Editing a minibinder against a tRNA methyltransferase

The target is tRNA (guanosine(18)-2'-O)-methyltransferase from Portibacter: MSNQVPSDKINWDQKKFPLLVIVENIHSPANVGLIIRTCEAFGVSEIHFLGPYSNVHSDKFKKAARSAEKYIDIIIEQETEVQLNKIHERGYQIIALEIADQSKPLHKLILGTQEKIALLLGSERHGISPESLLLADHSIHIQQYGRTGSLNVGTALSIALYEITNQLK

The starting design is a helical minibinder of 81 residues: DEAEIRREAARLFEEMLERLRAAPGDRARRFAIKAETLRSLEDRGIDRLFEAFRSLHRRIMEEFFESDEGPGREFLRQAAR

In silico complex, binder last:
């Protein structure tokens, strides 16, 4: 059995980017925890859990959110269009992360260092609603080369955040 | 009638695209135009036609990349119409 360094003993240069993550209608408690932990690790400023069908009232969600709120801001809002408008008014470019053959591949995305980015994710079951997709400024996908369909939402988020923060740093 | 609903949605979306073409680079105006179109669809009760929305979203993203300067134009050249 090997010992791992506890997370509270790791000494990274901490940084928060002008970077939000928006999750529409999240269902899975396991994905909620993964999303929160991943966002905090990559210096995301805020996580927005939006939509009327989000599983934000479960005990598991509440526990995960409570544990994380001292490290990252978590916003819960049922009215998706209202919150997307507020994010837009704050100067954030809304980029939808979707699996579609017509969206722009992530590796072709070019960001300036002064850009403010809000990355929009949908539920694994239903994706991003058509209304939210319409309001997004851009749509990107992660290029795949195998026969697998969609990536787990947490996996897709991790890949996108790695690329985006590398460009914003 | 589905055909009539599709024609009305198409009319609203074509009007939106024309307005977006007239506001290149103006993100606030472009967001407002899109939000106004969503309200028009909702007022007419046609906001639930997922296929129309998904097809239109693809066209909007393609138009955006063609209208905006940068790599989006090259990406659209390679993608299906």
């Amino acid at each position: 059995m090997s010992n791992q360094v506890p997370s509270d003993k790791i000494n990274w240069d901490q940084k928060k980017f002008p970077l939000l993550v928006i999750v529409e209608n999240i269902h899975s408690p396991a994905n909620v925890g993964l999303i929160i932990r991943t966002c905090e690790a990559f210096g995301v400023s805020e996580i927005h859990f939006l939509g009327p069908y989000s599983n934000v009232h479960s005990d598991k969600f509440k526990k995960a959110a409570r544990s994380a709120e001292k490290y990252i801001d978590i916003i819960i809002e049922q009215e998706t269009e209202v919150q997307l408008n507020k994010i837009h008014e704050r100067g954030y470019q809304i980029i939808a992360l979707e699996i579609a053959d017509q969206s722009k591949p992530l590796h072709k995305l070019i960001l300036g260092t002064q850009e403010k980015i809000a990355l929009l994710l949908g539920s694994e079951r239903h994706g991003i609603s058509p209304e939210s997709l319409l309001l997004a400024d851009h749509s990107i996908h992660i290029q795949q080369y195998g026969r697998t369909g969609s990536l787990n939402v947490g996996t897709a988020l991790s890949i996108a955040l790695y690329e985006i923060t590398n460009q914003l740093k | 009638d589905e055909a009539e609903i599709r024609r009305e949605a198409a009319r609203l979306f074509e009007e939106m695209l024309e307005r977006l073409r007239a506001a290149p680079g103006d993100r606030a105006r472009r967001f407002a135009i899109k939000a106004e179109t969503l309200r028009s669809l909702e007022d007419r009760g046609i906001d639930r036609l997922f296929e129309a929305f998904r097809s239109l979203h693809r066209r909007i993203m393609e138009e955006f990349f063609e209208s905006d300067e940068g790599p989006g134009r090259e990406f659209l050249r390679q993608a299906a119409r």

The target site includes a helical stretch where the hydrophobic Pro130, Leu133, Leu134 and Leu135 flank Glu131, followed by Ala136, Asp137, His138 and Ser139. Another helix supplies Glu81, Asn85 and His88, while Glu98 and Asp101 add further negative charge. Below, positions from 81 upward are the target's, and lower ones are the binder's.

The binder initially engages mainly through its second helix. Each candidate is made from the template, the best design so far. All structures and effects here are computed, and none comes from a binding measurement.

Candidate 1 changes Met16 to His, Arg58 to Asp and Phe65 to Leu, and predicted affinity falls. In the template, Met16 rests against the target's Leu134, while the other two have no steady partner. Losing that hydrophobic contact may matter, but the candidate cannot be placed reliably on the target.

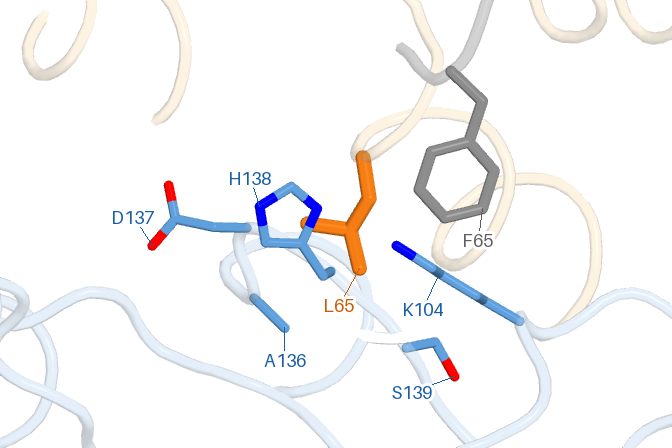
Phe65 to Leu, overlaid on the template's pose near target Lys104 and Ala136 through Ser139, with the old side chain gray, the new orange and the target's residues blue. The close-ups each come from a single predicted structure, whose polar contacts are dashed; the discussion ignores those that don't recur across predictions.

Candidate 2 changes Phe64 to Tyr, leaving predicted affinity about the same. The binder shifts, but neither ring makes lasting contact with the target. The edit is not kept.

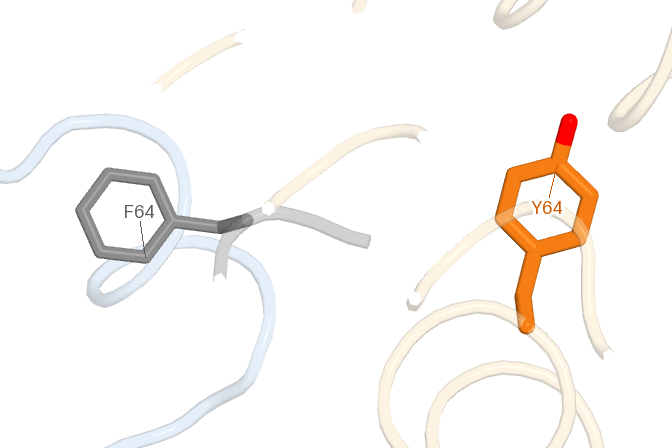
Phe64 to Tyr, with no target residue close enough to draw.

With Ala79 to Val, candidate 3 is also about level in predicted affinity. The pose moves, yet neither side chain engages the target from the fourth helix, and the template stands.

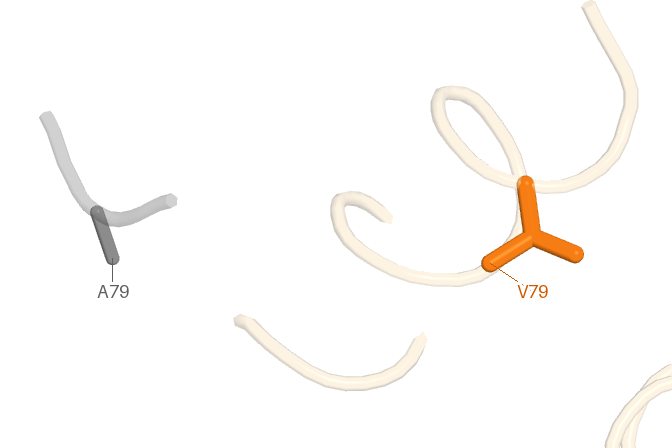
Ala79 to Val, with no target residue nearby.

Candidate 4 combines Arg27 to Tyr, Lys34 to Phe, Phe53 to Tyr and Phe65 to Gln, and predicted affinity falls. In the template, Arg27 forms a salt bridge with the target's Asp137, and Lys34 hydrogen bonds to the Ala136 backbone. Removing positive charges beside an acidic surface is a plausible cost, though no dependable pose emerges to show it.

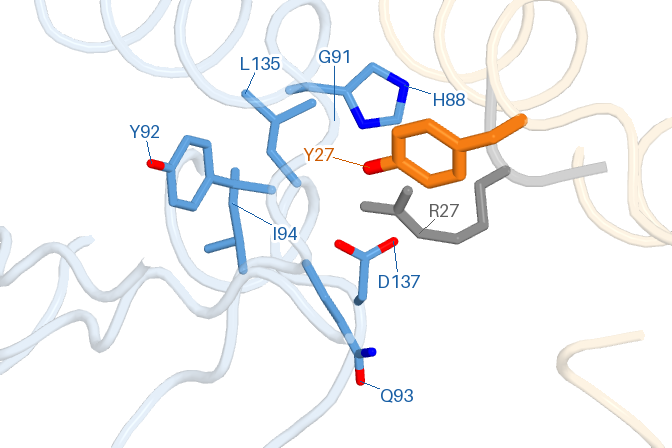
Arg27 to Tyr, overlaid near target His88, Gln93 and Asp137.

In candidate 5, Arg27 to His, Phe31 to Thr, Ala35 to Lys and Arg39 to Asn bring a fall in predicted affinity. All lie on the second helix, where Phe31 ordinarily covers the target's Asn85, His88 and Leu135, and Arg39 pairs with Glu81. The new pose is uncertain, and no single edit can be blamed.

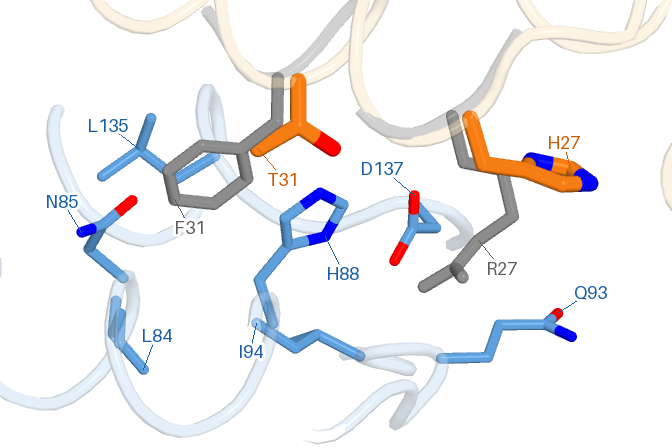
Arg27 to His and Phe31 to Thr, overlaid near target Asn85, His88, Leu135 and Asp137.

Candidate 6 pairs Ala35 to Leu with Ile46 to Asp, and predicted affinity falls. Ala35 only grazes the target's Glu81 and Leu135, and Ile46 sits in a loop without steady contact. Leucine might crowd the interface, but without a trustworthy pose that is a guess. The starting design remains the template.

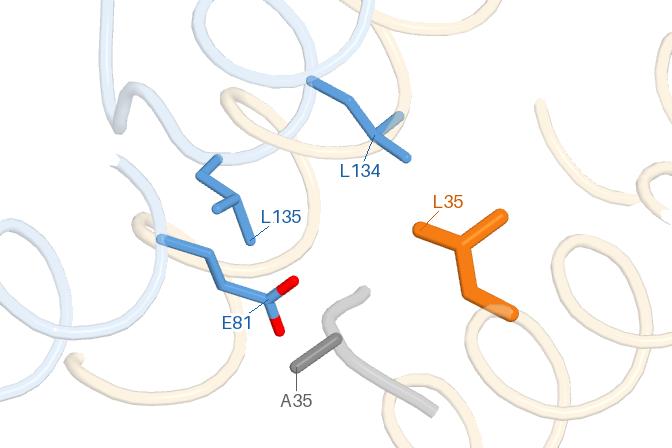
Ala35 to Leu, overlaid near target Glu81, Leu134 and Leu135.

Candidate 7 pairs Lys34 to Arg with His57 to Phe, and predicted affinity rises. Where lysine hydrogen bonds to the target's backbone at Ala136, arginine also bonds at Leu134 and Leu135 and forms a salt bridge with Asp137. Its broad guanidinium group probably suits the carbonyls typically exposed at a helix's end.

Phe57 meets Pro130, whereas histidine has no steady partner, and the shifted pose brings Leu38 against Glu81, Phe50 against Glu131 and Met61 against Leu133. The edits cannot be credited separately, and both enter the template.

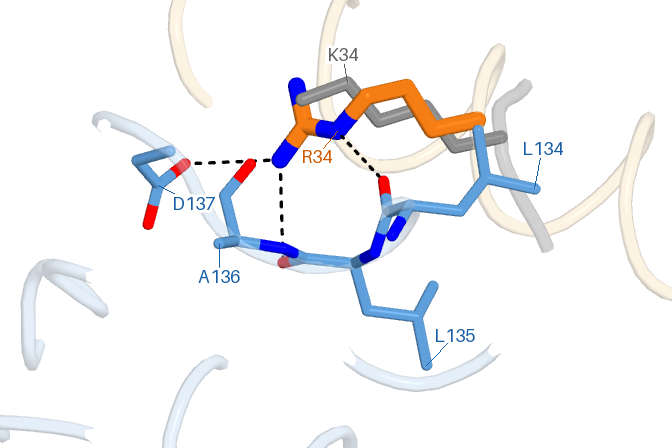
Lys34 to Arg beside target Leu134 through Asp137.

Candidate 8 changes only Glu42 to Gln, and predicted affinity rises. Glu42, on the second helix, sits near the target's like-charged Glu81. The similarly sized but neutral glutamine hydrogen bonds to it, apparently turning repulsion into attraction. Arg58 also gains bonds to the target's backbone at His126 and Ile128. The edit is kept.

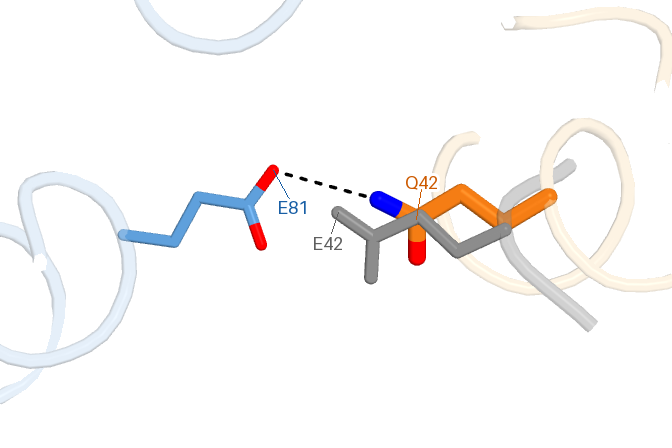
Glu42 to Gln beside target Glu81.

Candidate 9 carries Arg34 to Asp, Phe50 to Leu, Arg58 to Glu and Phe65 to Leu, and predicted affinity falls steeply. The template's Arg34 and Arg58 pair with the target's Asp137 and Glu98, so reversing their charges probably creates repulsion. Phe65 by now lies along Ala136 through Ser139, and losing its ring may also hurt. The candidate has no reliable pose and is dropped.

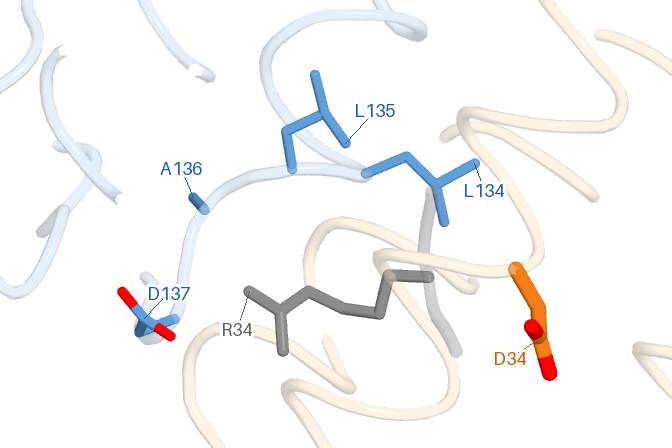
Arg34 to Asp, overlaid near target Leu134 through Asp137.

Candidate 10 carries Phe50 to Leu, Met61 to Lys and Gly70 to Ala, and predicted affinity rises sharply. On the third helix, Met61 simply leans on the target's Leu133 and Leu134. Lysine hydrogen bonds to the backbone of Leu133 and Ala136, which methionine's side chain cannot do, and extends along Asp137 through Ser139.

Leu50 keeps the contacts with Pro130 and Glu131, and Ala70 has no steady partner. Lys61 is thus a tempting explanation, but the pose shifts and no edit is isolated. All three are carried forward.

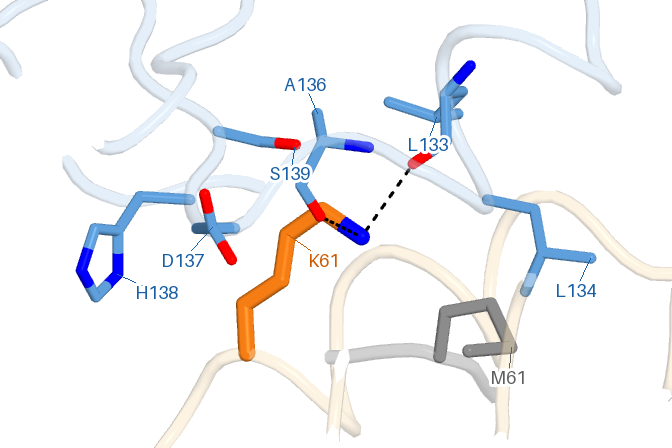
Met61 to Lys beside target Leu133, Leu134 and Ala136 through Ser139.

Candidate 11 returns Arg34 to Lys and Leu50 to Phe, with a large fall in predicted affinity. Lysine bonds to the target's Ala136 but lacks the Asp137 salt bridge and the backbone bonds at Leu134 and Leu135. Position 50 keeps its partners, which suggests the arginine matters more. The template is unchanged.

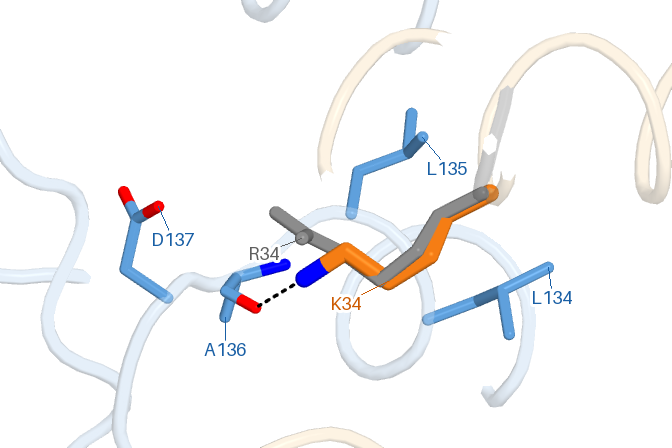
Arg34 to Lys beside target Leu134 through Asp137.

With Arg54 to Gln alone, candidate 12 falls far below the template in predicted affinity. From the third helix, Arg54 pairs with the target's Glu98, bonds to the Ile128 backbone and lies against Pro130 and Leu133. The shorter, neutral glutamine merely brushes Pro130, and Lys61 loses its backbone bonds too, so the damage appears to spread.

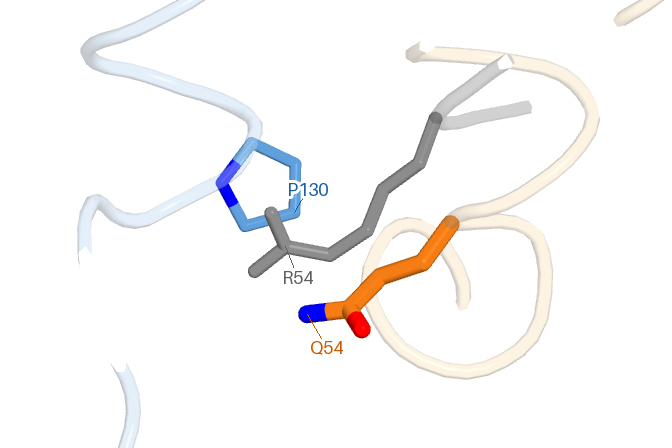
Arg54 to Gln beside target Pro130.

Candidate 13 combines Arg21 to Gln, Arg54 to Phe and Ser67 to Asn, and predicted affinity falls sharply. Phe54 touches the target's Pro130 but replaces none of arginine's polar bonds, and Leu50, Phe57 and Lys61 each lose some packing. Positions 21 and 67 have no steady contact before or after. The template stands.

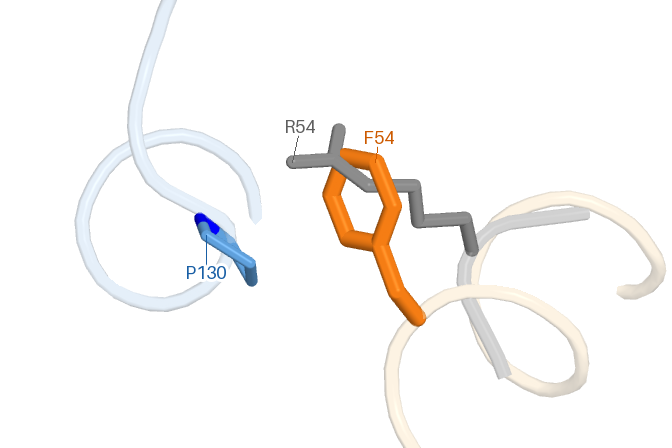
Arg54 to Phe beside target Pro130.

Candidate 14 combines Leu12 to Ile, Arg54 to Phe, Leu56 to Val and Arg59 to Asp, and predicted affinity rises. In a shifted pose, Phe54 now spans the target's Pro130, Glu131 and Leu134, while Leu50 leaves that patch. Phe53 reaches Leu134, Lys61 pairs with Glu98, and Asp47 no longer sits near the like-charged Glu131.

The same phenylalanine thus fares differently in different company. The other edits may help reseat the binder, but they make no steady target contact that would explain how. All four join the template.

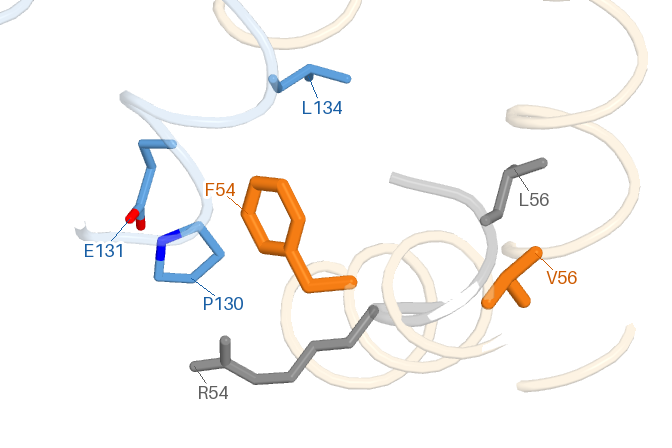
Arg54 to Phe and Leu56 to Val, with target Pro130, Glu131 and Leu134.

In candidate 15, Arg27 to Gln, Phe53 to Tyr, Phe54 to Ile and Glu62 to Lys bring a steep fall in predicted affinity. Tyr53 and Ile54 both lose the target's Leu134, Gln27 only skims the surface, and the shifted pose returns Asp47 to Glu131. New contacts, including Lys62 with Gln102 and Glu69 with Lys104, apparently fail to compensate. None of the edits is kept.

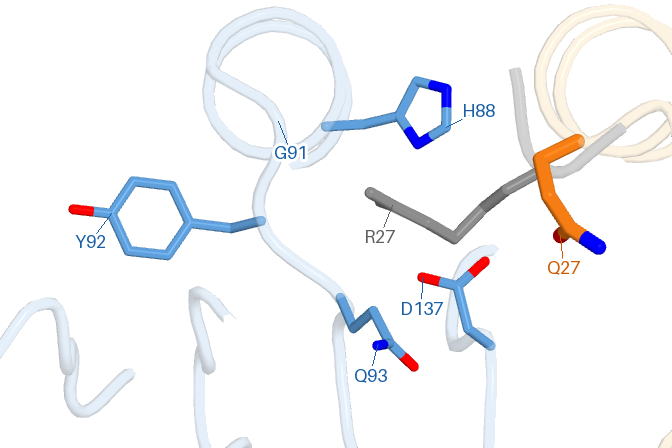
Arg27 to Gln near target His88, Gln93 and Asp137.

Candidate 16 changes Arg27 to Pro, and predicted affinity holds about steady. Packing against the target's Gln93 and Asp137 gives way to a glancing touch on His88, suggesting that Arg27 contributes little in this pose. The template is retained.

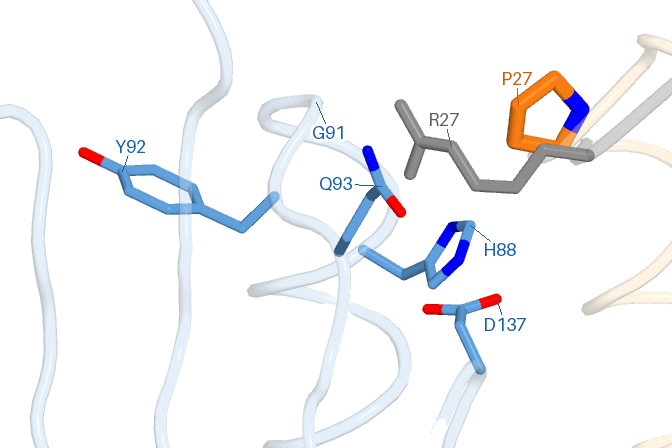
Arg27 to Pro near target His88, Gln93 and Asp137.

The best design is candidate 14, with a confidently modelled interface and predicted affinity far above the start: DEAEIRREAARIFEEMLERLRAAPGDRARRFAIRAETLRSLQDRGIDRLLEAFFSVFRDIKEEFFESDEAPGREFLRQAAR

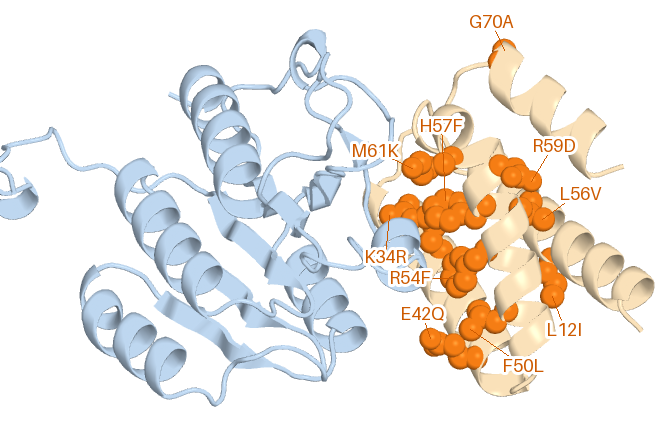
The final complex, with the target pale blue, the binder pale orange and side chains that differ from the start as orange spheres.

The predictions favor a binder that covers the target's Pro130 and Leu133 through Leu135 with hydrophobic side chains, here Met16, Leu38 and phenylalanines at 31, 53, 54, 57, 64 and 65. Around that patch they favor arginine at 34 for the target's backbone and Asp137, neutral glutamine at 42 for Glu81, and lysine at 61, which finally pairs with Glu98 and Asp101. Of these, only Gln42 shows a gain as a lone edit.

Position 54 appears to need broad contact, from arginine or, in a suitable pose, phenylalanine, while position 27 tolerates proline in the final design. The predictions argue against acidic residues facing the target's carboxylates and against glutamine at 54. More tentatively, they discourage replacing Arg34 or pulling the aromatic rings off the target's Leu134.